# A nanobody against a Nitrosopumilus output domain

The nanobody covers a mostly helical surface of its target, an output domain-containing protein from *Nitrosopumilus*. Nonpolar side chains lie among charged ones, and a stretch of loop completes the site.

Target sequence: MSESYDEYRELVAVAVEHALLVMGKLEFHKIQSVLHERYGITTANSLDNPEYLKNILRDYFGNSYQDILDTIYQVIDDKKDVKVIKDFLYVMGT

Starting nanobody: QVQLVESGGGLVQPGRSLRLSCAASGYLFSYLYVAWYRQAPGKQRELVASIGSDGSTDYADSVKGRFTISRDNGKNTVYLQMNSLKPEDTAVYYCNVLAGLYWGQGTQVTVSS

Predicted complex (target, then binder):
Amino acid sequence: MSESYDEYRELVAVAVEHALLVMGKLEFHKIQSVLHERYGITTANSLDNPEYLKNILRDYFGNSYQDILDTIYQVIDDKKDVKVIKDFLYVMGT
Amino acid sequence: QVQLVESGGGLVQPGRSLRLSCAASGYLFSYLYVAWYRQAPGKQRELVASIGSDGSTDYADSVKGRFTISRDNGKNTVYLQMNSLKPEDTAVYYCNVLAGLYWGQGTQVTVSS
């Protein structure tokens, strides 16, 4: 078990949660519900599931998806060059 | 790693008040969505109140008008002010972050009729 990986999972989960709350409380709860219904996960599982997360967020937010990414980048800040986080962000951005 | 410590529980008479605290460790506190849950013996854990990173709040219908959730980002703490306590509020109260990933150990609230 890597303590660094758990810390990065926490950071990504917090960044995604915060980005959704900035969009709105109703949007936050809707995305949690859809993640659970379709994939049995929550935003706590974001680091391990970028493809599922991207698909749901692009479907629901359309042209606002980039605003969500920008907020995630802001929270992640100086960790964006860490390998596992960089890989996550690459998937989210393509 | 986020750690959560609840405090402020106790034995009180109906109609009295308690204030619960949830102290969180870590530099990410201001971004956290924090929820209070409670669990009475033999019952499922239920959401009581929540507060988002934007300060927005939600309450269960059973506590609206009696309970108030607030946060102090300078102290990394979320509070639950519980007024007009009833025997049915008796439970262990837990704070939770990251959609159930981290829970505190809980604090007992007992309202004795």
């Amino acid at each position: 078990m890597s303590e660094s990986y758990d810390e990065y999972r926490e950071l990504v989960a917090v960044a995604v949660e915060h980005a959704l709350l900035v969009m709105g409380k109703l949007e936050f709860h809707k995305i949690q519900s859809v993640l659970h219904e379709r994939y049995g996960i929550t935003t706590a599982n974001s680091l391990d599931n970028p493809e599922y997360l991207k698909n749901i967020l692009r479907d629901y937010f359309g042209n606002s998806y980039q605003d969500i990414l920008d907020t995630i980048y802001q929270v992640i800040d100086d960790k964006k060059d860490v390998k596992v986080i960089k890989d996550f962000l690459y998937v989210m951005g393509t | 790693q986020v750690q959560l410590v609840e405090s402020g529980g106790g034995l009180v008479q109906p109609g009295r008040s308690l204030r619960l605290s949830c102290a969180a460790s870590g530099y990410l506190f201001s971004y956290l969505y924090v929820a209070w849950y409670r669990q009475a013996p033999g019952k499922q854990r239920e959401l009581v109140a929540s507060i988002g990173s934007d300060g927005s709040t939600d309450y269960a219908d059973s506590v609206k008008g009696r309970f108030t959730i607030s946060r102090d980002n300078g102290k990394n703490t979320v509070y639950l002010q519980m007024n007009s306590l009833k025997p049915e509020d008796t439970a262990v109260y837990y704070c939770n972050v990251l959609a159930g990933l981290y829970w505190g150990q809980g604090t007992q609230v007992t309202v004795s009729s």

All structures and binding outcomes here are computed, not measured. Residues are numbered sequentially along each chain, without an antibody scheme. Every edit is in the binder, and each mutant is made from and compared with the current lead, initially the starting nanobody.

## The CDR1 and CDR3 contacts

If the binder undergoes Y31→R/Y102→L, its complex is predicted to form far less readily. In the current lead, Y31 rests against target V14, H18 and V75, while Y102 hydrogen-bonds to target E10. Arginine brings charge to a partly nonpolar patch and leucine cannot form that bond. Either could matter, but the mutant has no reliable pose to examine.

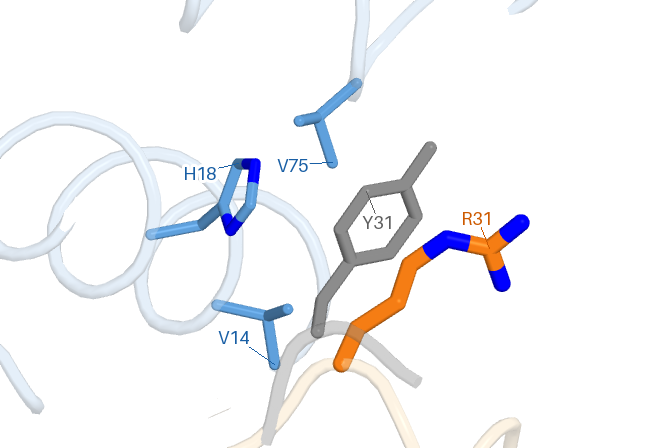
Y31→R overlaid on the earlier pose near target V14, H18 and V75, with the old side chain gray, the new one orange and target residues blue. Here and below, any dashes link polar atoms that lie close in one sampled model; a bond that most other predictions lack is treated as absent in the text.

L98→I/A99→V in CDR3 is expected to disfavor binding strongly. Binder L98 normally lies against target A13 and V14, and A99 against target T42. Both replacements branch close to the backbone and may fit poorly, although the mutant's placement is too uncertain to tell.

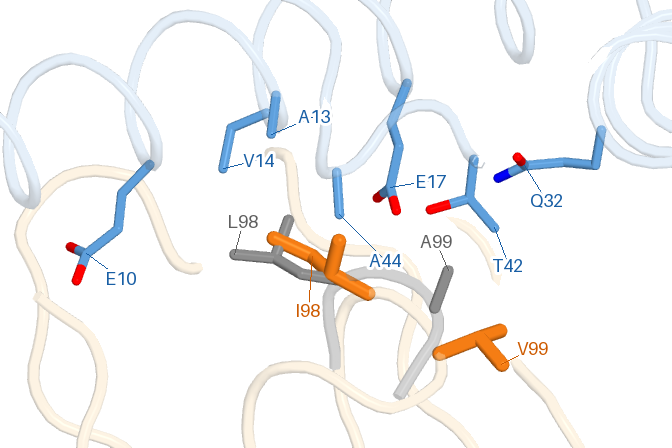
L98→I/A99→V overlaid on the earlier pose, with target A13, V14, T42 and nearby residues.

The Y31→L/L101→G mutant is modelled to engage the target less strongly than the current lead. Leucine keeps contact with target V75 but loses V14 and H18, and glycine only grazes target A44, where L101 sat. In CDR2, S53 loses its hydrogen bond to target H18, and T57 and D58 lose contacts with target K25. Smaller side chains appear to loosen the wider interface.

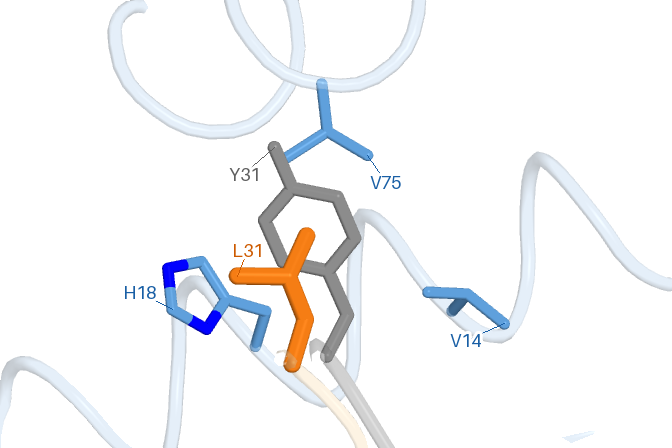
Y31→L beside target V14, H18 and V75.

With L28→Q, the complex is predicted to form much less readily. Binder L28 covers target L11 and V14, and a polar amide is probably a poor partner for these hydrocarbon side chains. No dependable pose emerges to confirm this.

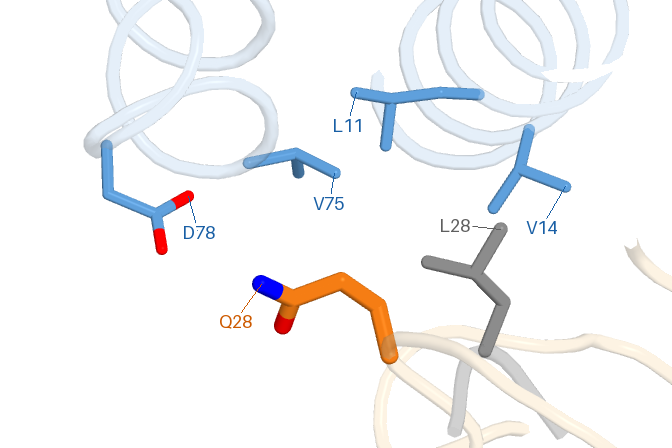
L28→Q with target L11, V14, V75 and D78.

Y33→Q/Y102→S heavily disfavors binding in the prediction. Binder Y33 spans target E17, L21, F28 and H29, and Y102 meets target E10. Losing both rings plausibly removes much contact surface, but the pose is uncertain and the edits cannot be separated.

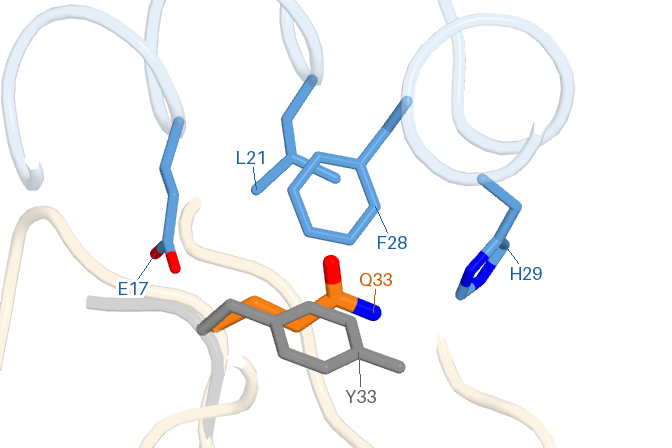
Y33→Q overlaid on the earlier pose beside target E17, L21, F28 and H29.

The L98→A/L101→G mutant is expected to bind less strongly than the current lead. It trims the leucines that meet target A13 and V14 and target A44, respectively. Lost nonpolar contact is a reasonable explanation, though again the binder cannot be placed with confidence.

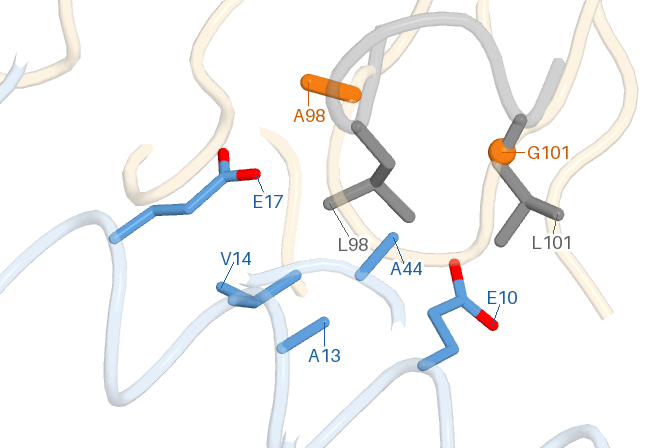
L98→A/L101→G with target E10, A13, V14, E17 and A44.

## CDR2 and the neighboring loops

If the binder undergoes G52→E/S56→D, its complex is predicted to form more readily. Previously, G52 made no lasting contact and S56 only brushed target K25. Now E52 lies along target L21 and K25, and both new carboxylates form salt bridges with the lysine, which binder D58 already pairs with.

Binder V2 also gains contact with target E10, while T57 loses its backbone hydrogen bond to target K25 and A99 eases away from target T42. Charge complementarity probably outweighs these losses. This mutant becomes the current lead, with both edits carried forward.

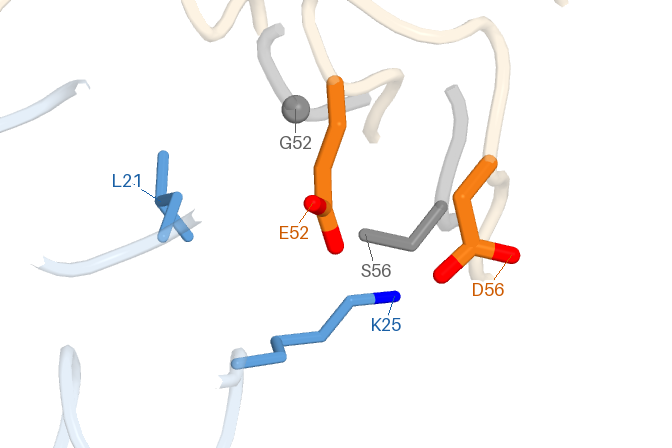
G52→E/S56→D beside target L21 and K25.

L32→E/L101→I is computed to disfavor binding sharply. Binder L32 only skims target V14, and L101 meets target A44. A charge near the valine may be costly, or either edit may disturb its loop. Without a trustworthy pose, the cause stays open.

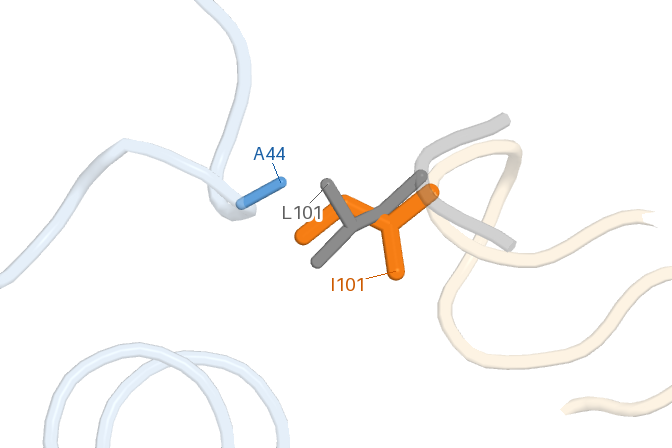
L101→I overlaid on the earlier pose beside target A44.

The T57→A mutant is predicted to engage the target about as strongly as the current lead. Threonine by now makes only glancing contact with target K25, and alanine makes no persistent contact, so little seems to be at stake. The current lead retains T57.

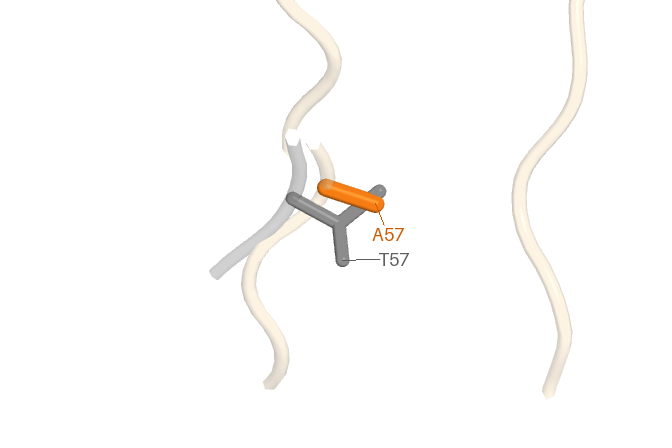
T57→A, with no target residue close enough to be drawn.

## Around target A13 and V14

With L28→F/A99→D, the complex is expected to form far less readily. Phenylalanine keeps the leucine's contacts with target L11 and V14 and adds E10. Aspartate hydrogen-bonds to target Q32, which alanine scarcely reached, but binder Y33 loses target F28. The added contacts do not explain the decline, which might reflect the ring's bulk or an acid placed near target E17.

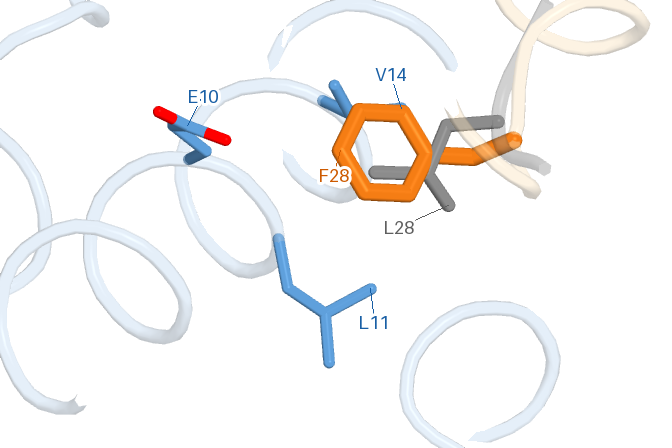
L28→F with target E10, L11 and V14.

L98→A alone is predicted to disfavor binding greatly. Alanine gives up target A13 and V14 and only grazes E17. Binder Y31 also loses target V14, and E52 loses its close fit against target K25, although the A99 backbone gains a hydrogen bond to target E17. The leucine appears both to fill nonpolar space and to help seat the other loops.

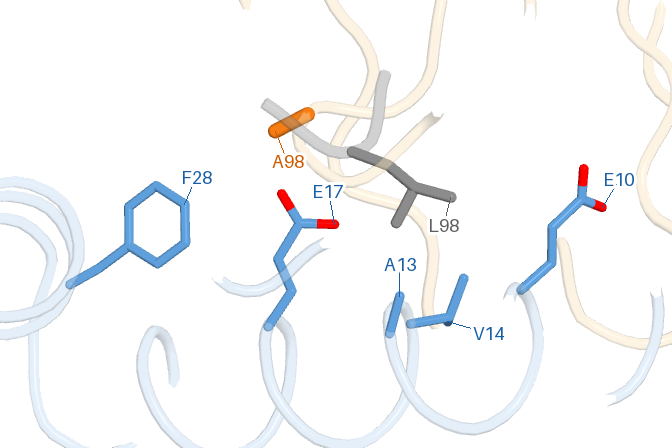
L98→A with target E10, A13, V14, E17 and F28.

The L28→I/L98→A mutant is modelled to bind much less strongly than the current lead. Both leucines ordinarily touch target V14, and no convincing pose emerges once they are replaced. Since L98→A alone is predicted to be so costly, this says little about isoleucine at position 28.

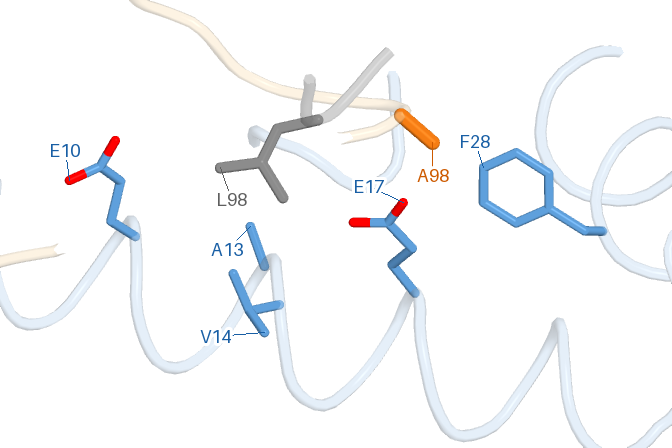
L98→A in the double mutant, with target E10, A13, V14, E17 and F28.

If the binder undergoes Y27→I/T57→A, its complex is predicted to form more readily. Y27 hardly reached target L11, whereas I27 settles against target V14 as binder L28 and Y31 withdraw from it. A57 again has no lasting contact. Because T57→A alone was about neutral, the likely source of the gain is isoleucine, a compact nonpolar partner for valine. Both edits enter the current lead.

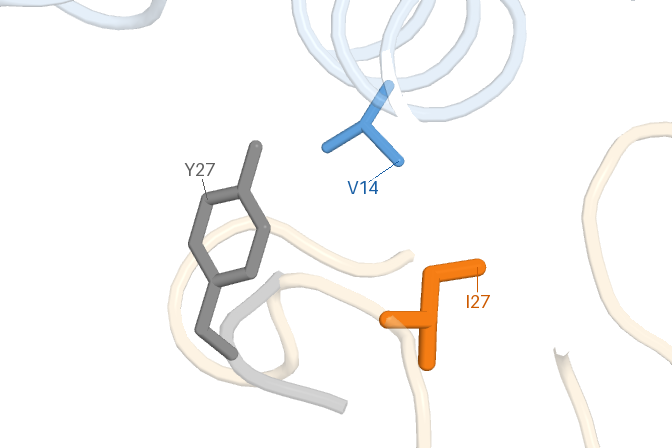
Y27→I beside target V14, with the old binder overlaid on the new pose.

## The target's loop and helical face

L101→T is computed to favor binding. Leucine rested against A44 in the target's loop, while threonine only brushes it, so the contacts do not account for the gain. A smaller, polar side chain may simply suit this lightly engaged position. The edit is carried into the current lead.

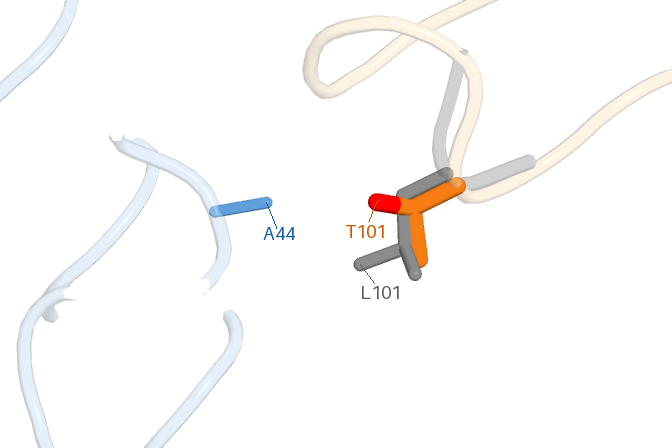
L101→T beside target A44.

The D56→Q/L98→H mutant is predicted to engage the target far less strongly than the current lead. Q56 loses the salt bridge to target K25. H98 keeps the leucine's contacts with target E10, A13 and V14 and adds hydrogen bonds to E10 and E17.

Elsewhere, binder Y31, A99 and T101 gain contacts with target V14, Q32 and T42, respectively, while I27, Y33 and E52 lose target V14, E17 and L21. The new bonds apparently cannot offset the lost charge pair and rearranged packing, though neither edit can be singled out.

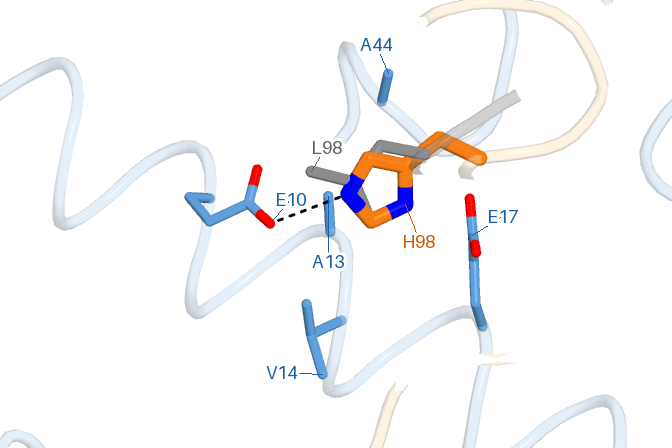
L98→H with target E10, A13, V14, E17 and A44.

With Y31→S, the complex is expected to form much less readily. Tyrosine lies against target H18 and V75, and serine is probably too short to replace it. The mutant's pose is unreliable, but the result agrees with the declines that accompanied arginine and leucine here.

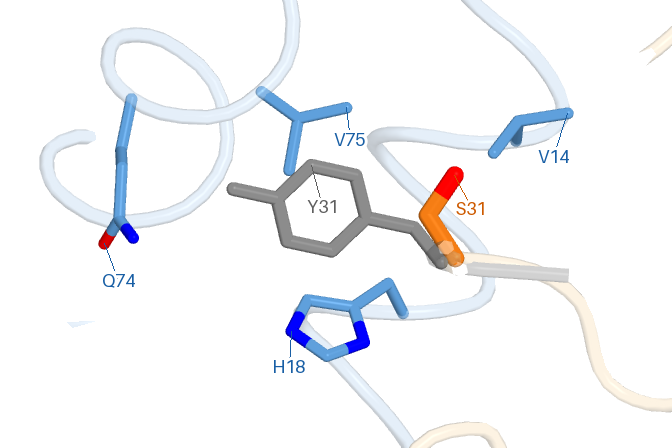
Y31→S overlaid on the earlier pose, with target V14, H18, Q74 and V75.

## The interface as a whole

The best design carries Y27→I/G52→E/S56→D/T57→A/L101→T. Its interface is modelled with confidence, and its predicted binding is far better than that of the starting nanobody.

Final nanobody: QVQLVESGGGLVQPGRSLRLSCAASGILFSYLYVAWYRQAPGKQRELVASIESDGDADYADSVKGRFTISRDNGKNTVYLQMNSLKPEDTAVYYCNVLAGTYWGQGTQVTVSS

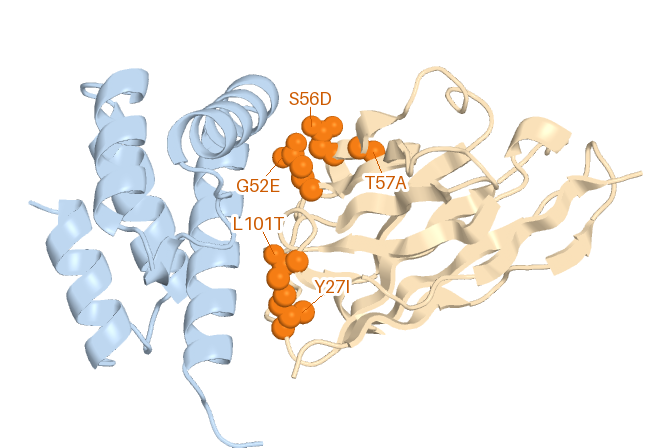
The final complex, with the target pale blue, the binder pale orange and side chains that differ from the start as orange spheres.

The predictions favor nonpolar cover for target A13 and V14, supplied by binder L98 and I27, and an acidic cluster of binder E52, D56 and D58 around target K25. They favor tyrosine at binder position 31, against target H18 and V75. Binder Y33, over target E17, L21 and F28, and Y102, hydrogen-bonded to target E10, also seem worth keeping, although neither was changed alone. Threonine is preferred to leucine at binder position 101, and position 57 tolerates alanine.

The clearest edits to avoid are shrinking binder L98 or Y31 and putting a polar amide in place of L28. Extra hydrogen bonds are no guarantee of better predicted binding, especially when they come at the expense of existing packing or a salt bridge to target K25.